User: How does an antibody grip a surface where greasy side chains lie among charged ones and exposed backbone? That is the problem at this site on Cellulomonas thioredoxin.

Target: MSTVDVTDLTFEHEVLRSDLPVVVDFWAEWCGPCRLVSPVIEELSEEYAGRVKFVKVDTEENPGLREDMRVQSIPYLAFFTGGELENGLIGARPKAVIKEAVEELLAARETQSGS

Starting antibody Fv: VH: QVQLVQSGSELKKPGASVKVSCKASGYTFTSNRINWVRQAPGQGLEWMGWISMITGEPTYAQGFTGRFVFSLDTSVSTAYLQISSLKAEDTAVYYCARFSFGELPSPDTEVQQGVWGQGTTVTVSS VL: DIQMTQSPSTLSASVGDRVTITCRASQSVTKRLAWYQQKPGKAPKLLIYKATNLQSGVPSRFSGSGSGTEFTLTISSLQPDDFATYYCQQYGRLPYTFGQGTKLEIK

In silico complex, binder last:
């Protein structure tokens, strides 16, 4: 398992202070479409190991993050670099769409790192 | 509300130093970099770099890696721009800004993005 | 560095006119493009982010379009309050860069 469970208490350390770009999967057990996204996130977490950090937030267990991120619809994927929210994907999306967003996030980081 | 409030205008002589402050209020998990932007009189906007409010680490655009120093005092949520060895060409308005533009899954748009300080005019003349 | 070129540099228009300002990036910035309005002596005000998203509190007569290298800000029916200078900004790659500005003047 390459994904990390993140809570209201660990979000700053695991996401905002991460040296890697981070993809945050906001989900809940009651969310049917989230079950379509979870396997894709697990696959991508292996594919991008060491380059992109994938984390999961259970919105039922973490109401602080749900409110602070204005998460009113799940599944929601949030894309962070250097503590900034760079992008978001609302709803269940195909792997190709999620992977494109991951590649865009990496391209932005490469320019920042290479300069 | 997320706000950025800057220190007042400065009149300086060449060779002096100036320190502009930018006090951040209102917290968001989505915007943790304070950007600095310069606007010379009658000119456009120029990004100078940012400082992370999380780590305190600055990033400078090319051309701003010498006399320009970003710093942070987390105890008062304030970022600083210090310019040493001032030159007449440093005359400008200096803005601090937050540029987090990530899409949020909210049906309303009450989350404010693209927040700017009011600007600090630095005038350098003999 | 990604150069952002706005056109026109100056635009004269009347209240009620439809106004279009364009912004061209020297390489793709995807949709990571913002539009700002700036009035003399004031900080820039965010109008549009992610190329097409209208910022809260901005009138619906403002709209943005484009992706990649070419972007457009449109004001569908110009109001007196809209006479200002407009800037595009790419935030897809460091260093972040702004267009040179478009001054919108009353005819």
């Amino acid at each position: 398992m390459s994904t990390v469970d993140v809570t209201d208490l660990t979000f700053e350390h695991e996401v905002l202070r991460s040296d890697l770009p981070v993809v945050v999967d906001f989900w809940a057990e009651w969310c049917g479409p989230c079950r379509l996204v979870s396997p894709v996130i697990e696959e991508l977490s292996e594919e991008y190991a060491g380059r992109v950090k994938f984390v999961k937030v259970d919105t039922e267990e973490n109401p602080g993050l749900r409110e602070d991120m204005r998460v009113q619809s799940i599944p929601y994927l949030a894309f962070f670099t250097g503590g900034e929210l760079e992008n978001g994907l609302i709803g269940a999306r195909p792997k190709a769409v999620i992977k494109e967003a991951v590649e865009e996030l990496l391209a932005a980081r490469e320019t920042q790192s290479g300069s | 509300q997320v706000q950025l409030v800057q220190s007042g205008s400065e009149l300086k002589k060449p060779g002096a130093s100036v320190k502009v402050s930018c006090k951040a209020s209102g917290y968001t998990f989505t915007s943790n970099r304070i950007n600095w932007v310069r606007q010379a009189p009658g000119q456009g906007l120029e990004w100078m770099g940012w400082i992370s409010m999380i780590t305190g680490e600055p990033t400078y655009a090319q051309g701003f890696t010498g006399r320009f120093v970003f710093s942070l005092d987390t105890s008062v949520s304030t970022a600083y721009l210090q310019i040493s060895s001032l030159k007449a060409e440093d005359t400008a308005v200096y803005y601090c800004a937050r540029f987090s533009f990530g899409e949020l899954p909210s049906p309303d748009t009450e989350v404010q993005q693209g927040v700017w300080g009011q600007g600090t005019t630095v005038t350098v003349s003999s | 560095d990604i150069q952002m070129t706005q056109s026109p540099s100056t635009l004269s228009a009347s209240v009620g006119d439809r106004v279009t300002i364009t912004c061209r990036a020297s390489q793709s910035v995807t949709k990571r493009l913002a539009w700002y309005q700036q009035k003399p002596g004031k900080a820039p005000k965010l109008l549009i982010y992610k190329a097409t998203n209208l910022q809260s509190g901005v009138p619906s007569r403002f709209s943005g379009s484009g992706s990649g290298t070419e972007f457009t800000l449109t004001i569908s029916s110009l109001q007196p309050d809209d006479f200002a200078t407009y800037y595009c900004q790419q935030y897809g790659r460091l260093p972040y860069t702004f267009g040179q500005g478009t001054k919108l003047e009353i005819k």

Reply: It has to cover the nonpolar patches while giving buried polar groups partners. All structures and binding effects here are predicted, not measured. Numbering is sequential along each chain, and each trial is compared with the baseline, the best design so far.

User: The first trial is heavy-chain I54V/D108L with light-chain R93Y. I54 packs on target L16 and R17, R93 on target T111, and D108 has no steady partner. Better, worse or tie?

Reply: Worse, by prediction. No reliable pose emerges. Valine may cover L16 less well, but the three substitutions cannot be separated.

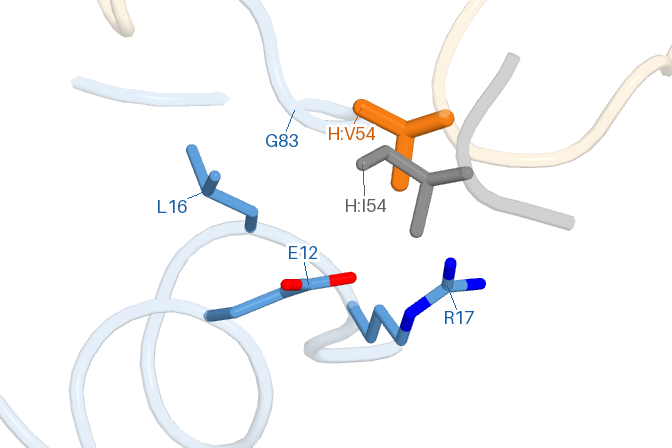
Heavy-chain I54V near target L16 and R17, with the old side chain gray, the new orange and target residues blue. The close-ups each come from a single predicted structure, whose polar contacts are dashed; the text goes by what most predictions agree on, which may be fewer bonds.

User: Is heavy-chain L104N/P107E/T109V a downgrade? L104 rests on target L85, P107 grazes target Q72, and T109 has no lasting contact.

Reply: Yes, a large predicted downgrade, with no dependable pose. Polar asparagine is plausibly a poor neighbor for a leucine.

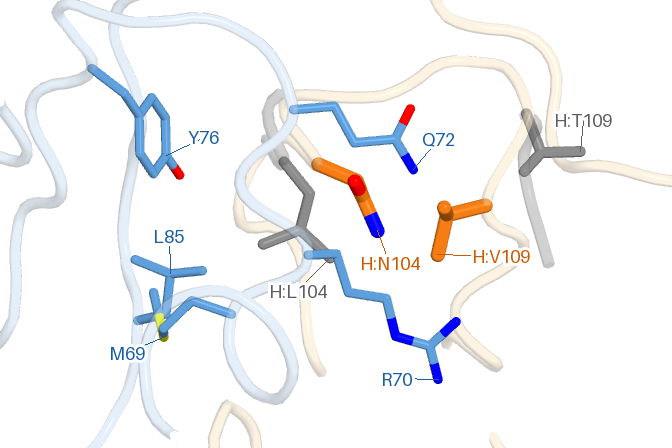
Heavy-chain L104N/T109V near target R70, Q72 and L85.

User: Is heavy-chain T55V/S100D/P105F predicted to bind more tightly or loosely? T55 and S100 brush target R17 and E84 respectively; P105 nestles against target R70, V71, Y76 and I90.

Reply: Much more loosely, the prediction says, and placement is uncertain. Phenylalanine may crowd proline's niche, and aspartate may repel E84.

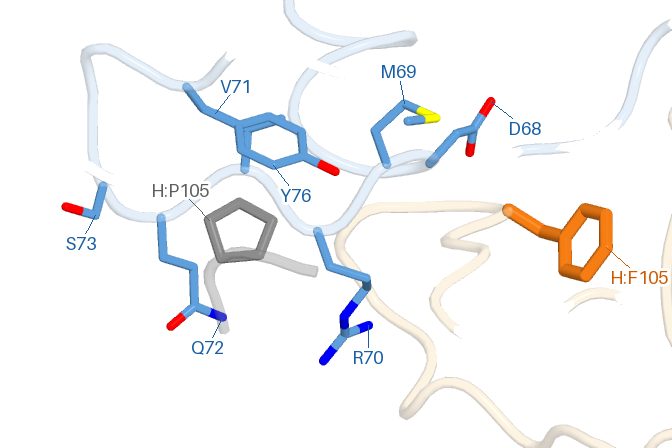
Heavy-chain P105F overlaid on the earlier pose, near target R70, V71 and Y76.

User: How would you tag heavy-chain F29E with light-chain T30R/R93T? F29 lies against target F11, L65 and D68, T30 hydrogen-bonds to target E104, and R93 meets target T111.

Reply: Far worse in the model, without a trustworthy pose. Glutamate would put a charge on a greasy patch beside an acid, a likely contributor.

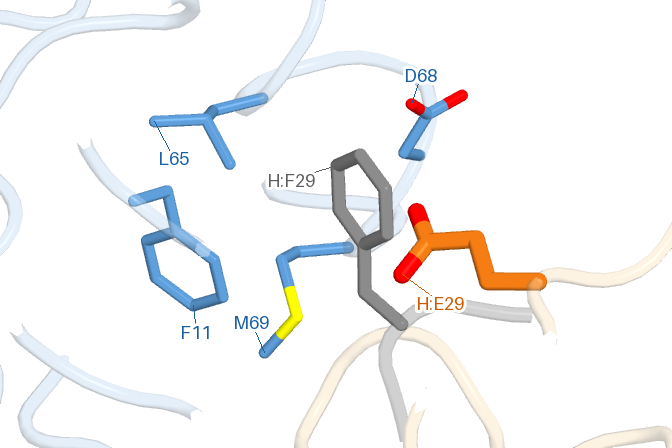
Heavy-chain F29E overlaid on the earlier pose, near target F11, L65 and D68.

User: Is heavy-chain S31K/N32Y/S100D a step down? Both serines skim target E84, and N32 hydrogen-bonds to target G83 and E84.

Reply: Yes, a big predicted drop, and the pose is unresolved. Tyrosine probably cannot copy asparagine's short reach to the G83 backbone, though S100D is again a suspect.

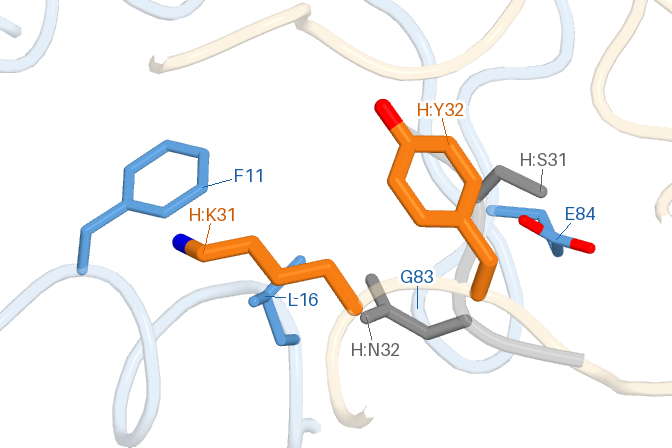
Heavy-chain S31K/N32Y overlaid on the earlier pose, near target G83 and E84.

User: Is predicted binding tighter or looser for heavy-chain F29Y/L104I with light-chain G92Y? F29 covers target F11, L65 and D68, L104 meets target L85, and G92 grazes target A108.

Reply: Tighter, as modelled, so this becomes the baseline. Y29 keeps those contacts and adds target M69, while I104 touches its neighbors only lightly. Y92's backbone hydrogen-bonds to target T111. Broader aromatic coverage may help, but credit is shared.

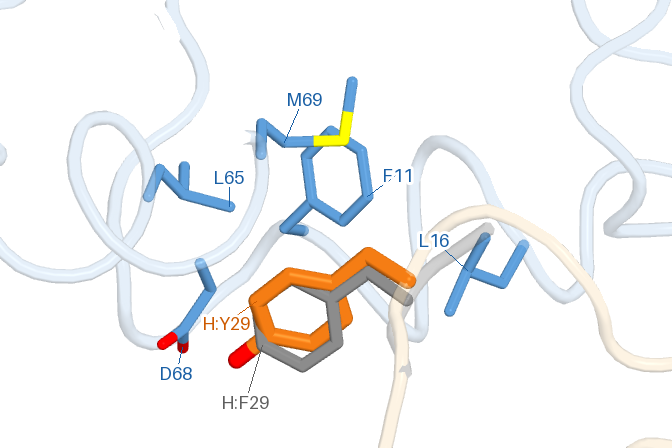
Heavy-chain F29Y near target F11, L65, D68 and M69.

User: Which tag suits heavy-chain G102S/P107G/E110N? G102 skims target L85, E86 and N87; the other two have no steady partners.

Reply: Far better by prediction, and all three carry forward. S102 packs on L85 and N87 and hydrogen-bonds to the E86 and N87 backbone. G107 and N110 only brush the target, but heavy-chain I104 now settles on target R70 and L85. Filling space at 102 and freeing the loop at 107 could both contribute.

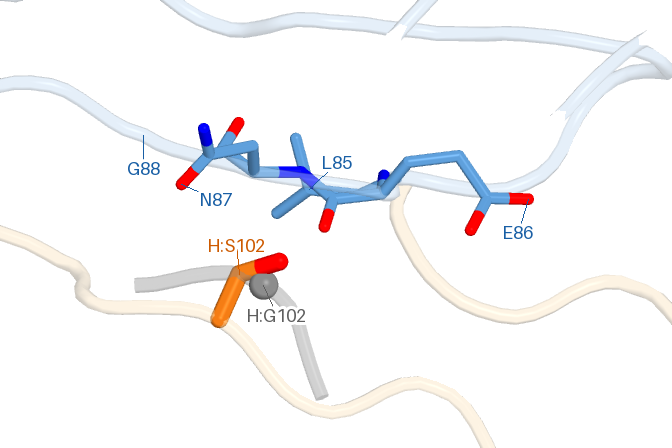
Heavy-chain G102S beside target L85, E86 and N87.

User: Is light-chain K50N/R93H/L94H a downgrade? K50 hydrogen-bonds to target N87, R93 packs on target T111, and L94 contacts T111 and target Q112.

Reply: Yes, a predicted downgrade. The histidines keep contact, but N50 loses N87, probably through shorter reach, and light-chain Y92 loses its bond to T111.

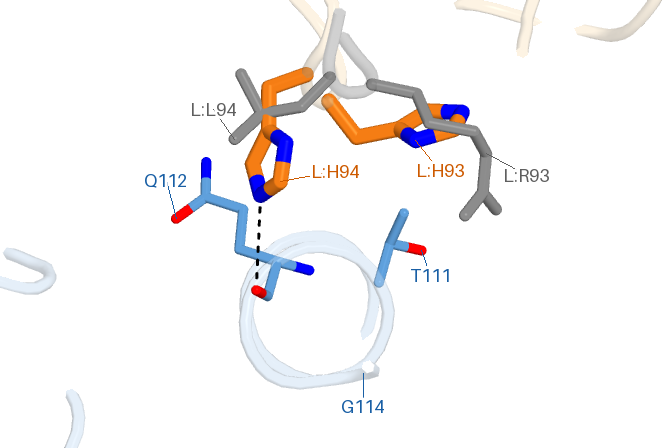
Light-chain R93H/L94H near target T111 and Q112.

User: Is heavy-chain Y29H/R33T with light-chain R32Y expected to tighten or loosen binding? Y29 covers the target's F11 patch and hydrogen-bonds to its D68. Both arginines form salt bridges with target E86.

Reply: It is expected to loosen greatly, with no credible pose. Removing both positive partners of E86 is a plausible cause, as is the smaller, more polar ring at 29.

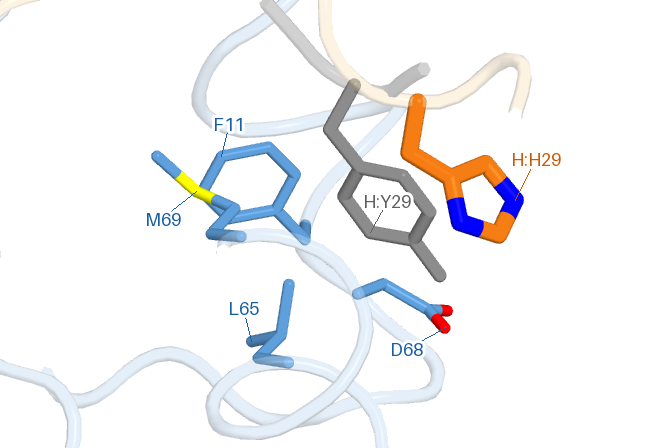
Heavy-chain Y29H overlaid on the earlier pose, near target F11, L65 and D68.

User: Better, worse or tie for heavy-chain R33K/S102D with light-chain Y92G? R33 engages target E84, E86 and Q112, S102 target L85 through N87, and Y92 target T111.

Reply: Far worse, as computed, with no convincing placement. Lysine keeps the charge, but aspartate may be unwelcome against backbone near E86, and glycine gives up the ring's packing.

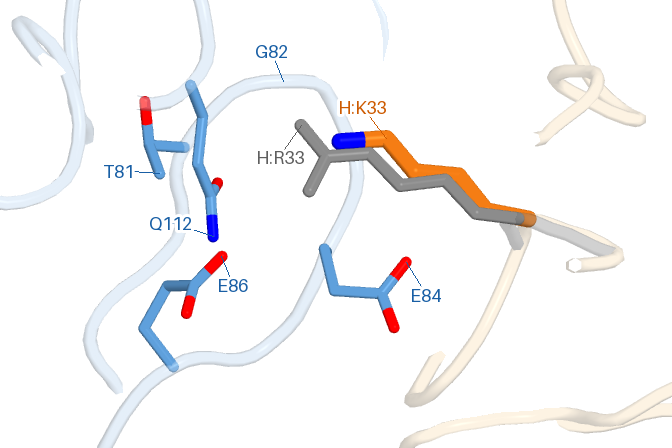
Heavy-chain R33K near target E84, E86 and Q112.

User: Is heavy-chain S100N with light-chain Y91S/Y92F a step down? S100 contacts target E84 and L85; the tyrosines' backbones bond to target Q112 and T111 respectively.

Reply: No, a predicted lateral move, so the baseline stays. N100 and S91 barely make contact, while F92 packs on target E104, A107 and A108. That new packing may offset lost contacts with T111 and Q112.

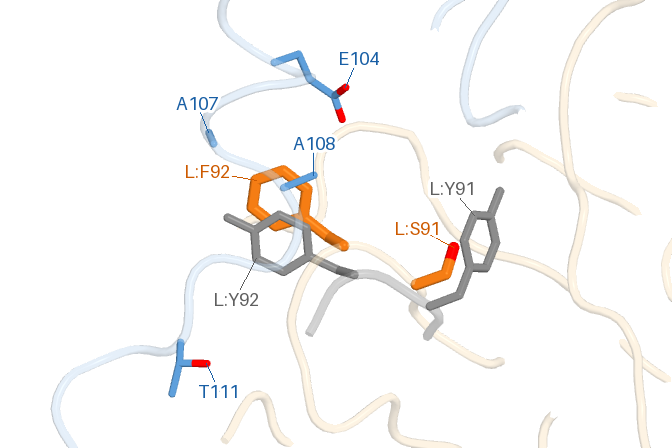
Light-chain Y91S/Y92F near target E104, A107, A108 and T111.

User: Is modelled binding tighter or looser for heavy-chain Y29F/S102G/N110Y? Y29 packs around and bonds to target D68, S102 grips target L85 through N87, and N110 grazes target R70.

Reply: Much looser, by prediction. F29 keeps the packing without the hydrogen bond, G102 holds only a backbone bond to L85, and Y110 finds no partner. Heavy-chain S100 also lets go, suggesting a weakened hold on that strand.

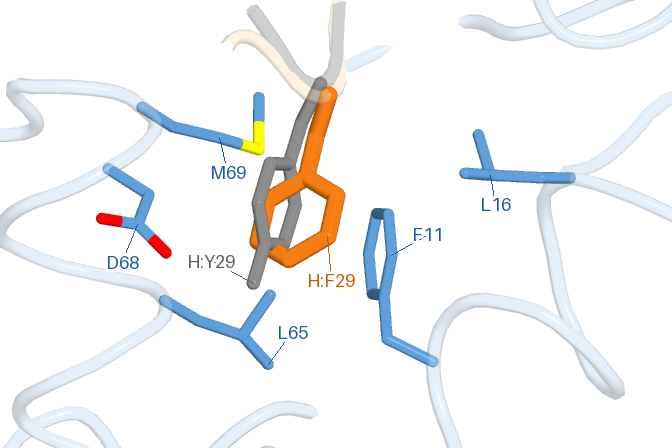
Heavy-chain Y29F near target F11, L65, D68 and M69.

User: How would you tag heavy-chain Y27A/S102A with light-chain Y96F? Y27 has no stable contact, S102 packs and hydrogen-bonds along target L85 through N87, and Y96 hydrogen-bonds to target Q112.

Reply: Better in the model, making a new baseline. A27 brushes target D68, A102 still packs on L85 and N87, and F96 packs on Q112, which gains a backbone bond from light-chain Y92. Serine's hydroxyl seems dispensable, so a small space-filling group may be what suits 102.

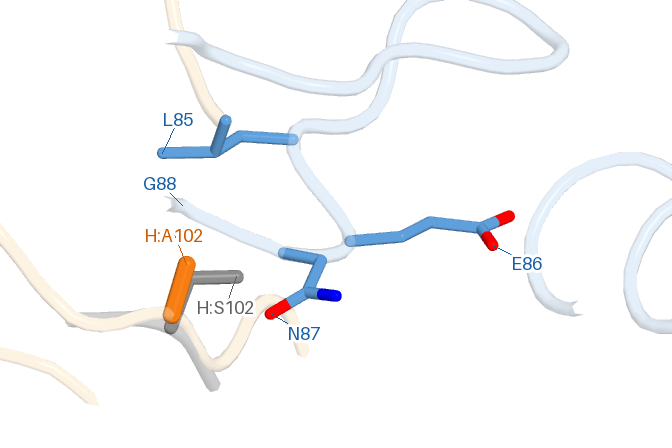
Heavy-chain S102A beside target L85, E86 and N87.

User: Is heavy-chain R33K/I104T with light-chain Y92G a downgrade? R33 now rests on target E84, I104 on target R70 and L85, and Y92 holds target T111 and Q112.

Reply: Yes, a modelled downgrade. K33 still meets E84, but T104 only grazes the surface and G92 keeps just its backbone bond to T111. Lost packing is the likely cost.

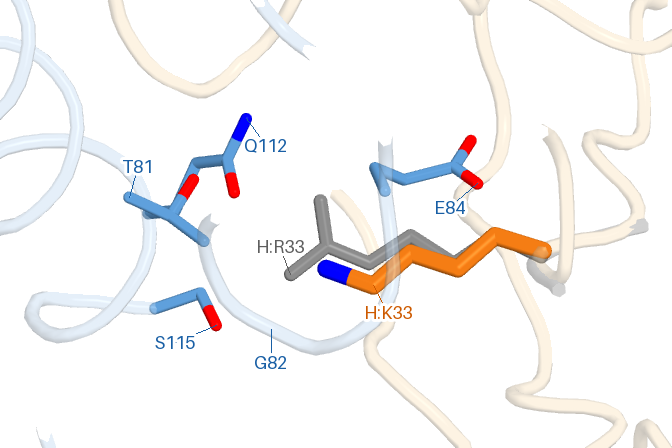
Heavy-chain R33K near target E84 and Q112.

User: Is heavy-chain A27Y/G107P with light-chain F96Y predicted to bind more tightly or loosely? A27 skims target D68, G107 skims target Q72, and F96 packs on target Q112.

Reply: Far more loosely, it is predicted. P107 packs on Q72, but Y27 has no partner and Y96 barely reaches Q112. Light-chain backbone bonds to target T111 and Q112 also disappear. Proline may restrict the heavy-chain loop, though it is not tested alone.

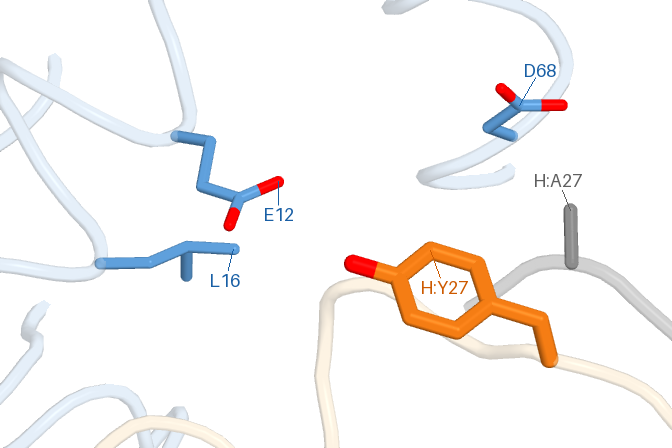
Heavy-chain A27Y near target E12, L16 and D68.

User: What tag does heavy-chain T30V/R33N/G107Y get? T30 contacts target M69 and L85, R33 target E84, and G107 lightly touches target Q72.

Reply: Far worse, as computed. V30 keeps threonine's contacts, N33 hydrogen-bonds to E84, and Y107 engages Q72, while heavy-chain I104 slips off L85. The contacts do not readily explain so large a drop.

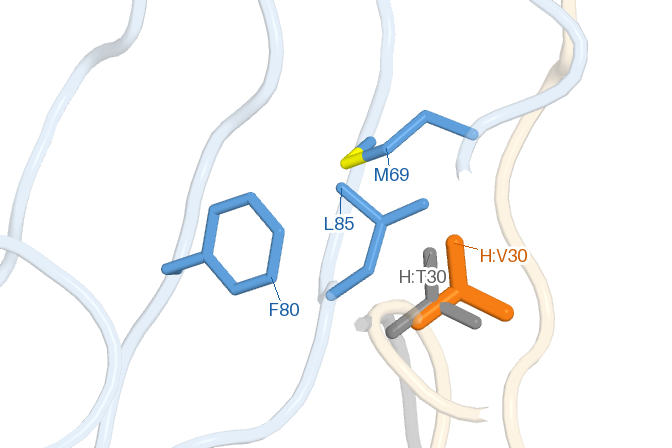
Heavy-chain T30V near target M69, F80 and L85.

User: Is heavy-chain N32R/F101I with light-chain R93V a step down? N32 bonds to target G83 and E84, F101 brushes target L85 through N87, and R93 packs on target T111.

Reply: Yes, a steep predicted one. V93 keeps its packing, but I101 loses touch and R32 drops the G83 bond. Like tyrosine, arginine may be too large there.

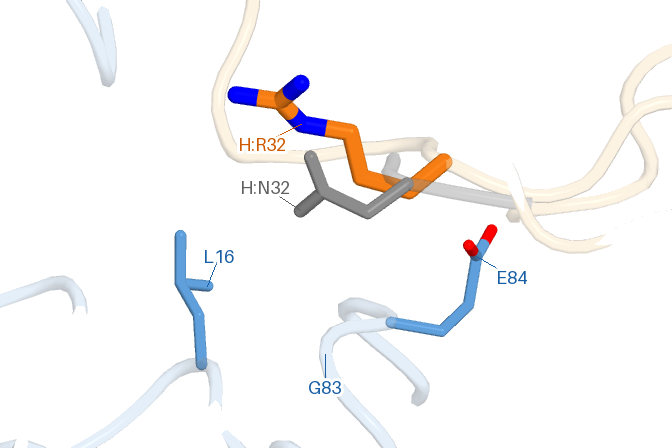
Heavy-chain N32R near target L16, G83 and E84.

User: Which design is best overall, and what does this target want?

Reply: The best carries heavy-chain Y27A/F29Y/G102A/L104I/P107G/E110N and light-chain G92Y/Y96F. It is predicted to bind far better than the start, with a confidently modelled interface.

Final design: VH: QVQLVQSGSELKKPGASVKVSCKASGATYTSNRINWVRQAPGQGLEWMGWISMITGEPTYAQGFTGRFVFSLDTSVSTAYLQISSLKAEDTAVYYCARFSFAEIPSGDTNVQQGVWGQGTTVTVSS VL: DIQMTQSPSTLSASVGDRVTITCRASQSVTKRLAWYQQKPGKAPKLLIYKATNLQSGVPSRFSGSGSGTEFTLTISSLQPDDFATYYCQQYYRLPFTFGQGTKLEIK

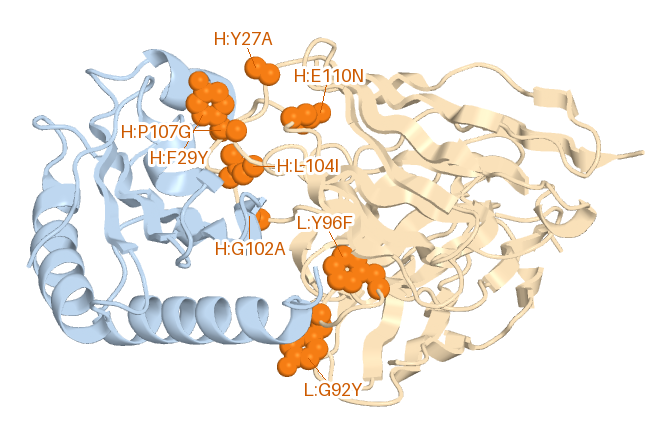
The final complex, target pale blue and binder pale orange, with side chains changed from the start as orange spheres.

Substitutions come in groups, so preferences at single positions are inferences. On the heavy chain, the predictions favor tyrosine at 29 over target F11, L65 and M69, and isoleucine at 54 on target L16. Along the target's G83 to N87 stretch, they favor heavy-chain T30, N32 and R33, with alanine or serine at 102. Nonpolar I104 and P105 cover target L85, V71, Y76 and I90, with glycine favored at heavy-chain 107.

On the light chain, they favor positive R32 and K50 facing target E86 and N87, and aromatic rings at 92 and 96 near target T111 and Q112. They argue against acids at heavy-chain 29, 100 and 102, bulk at 32 and 105, polar side chains at 104, and stripping target E86 of its positive partners.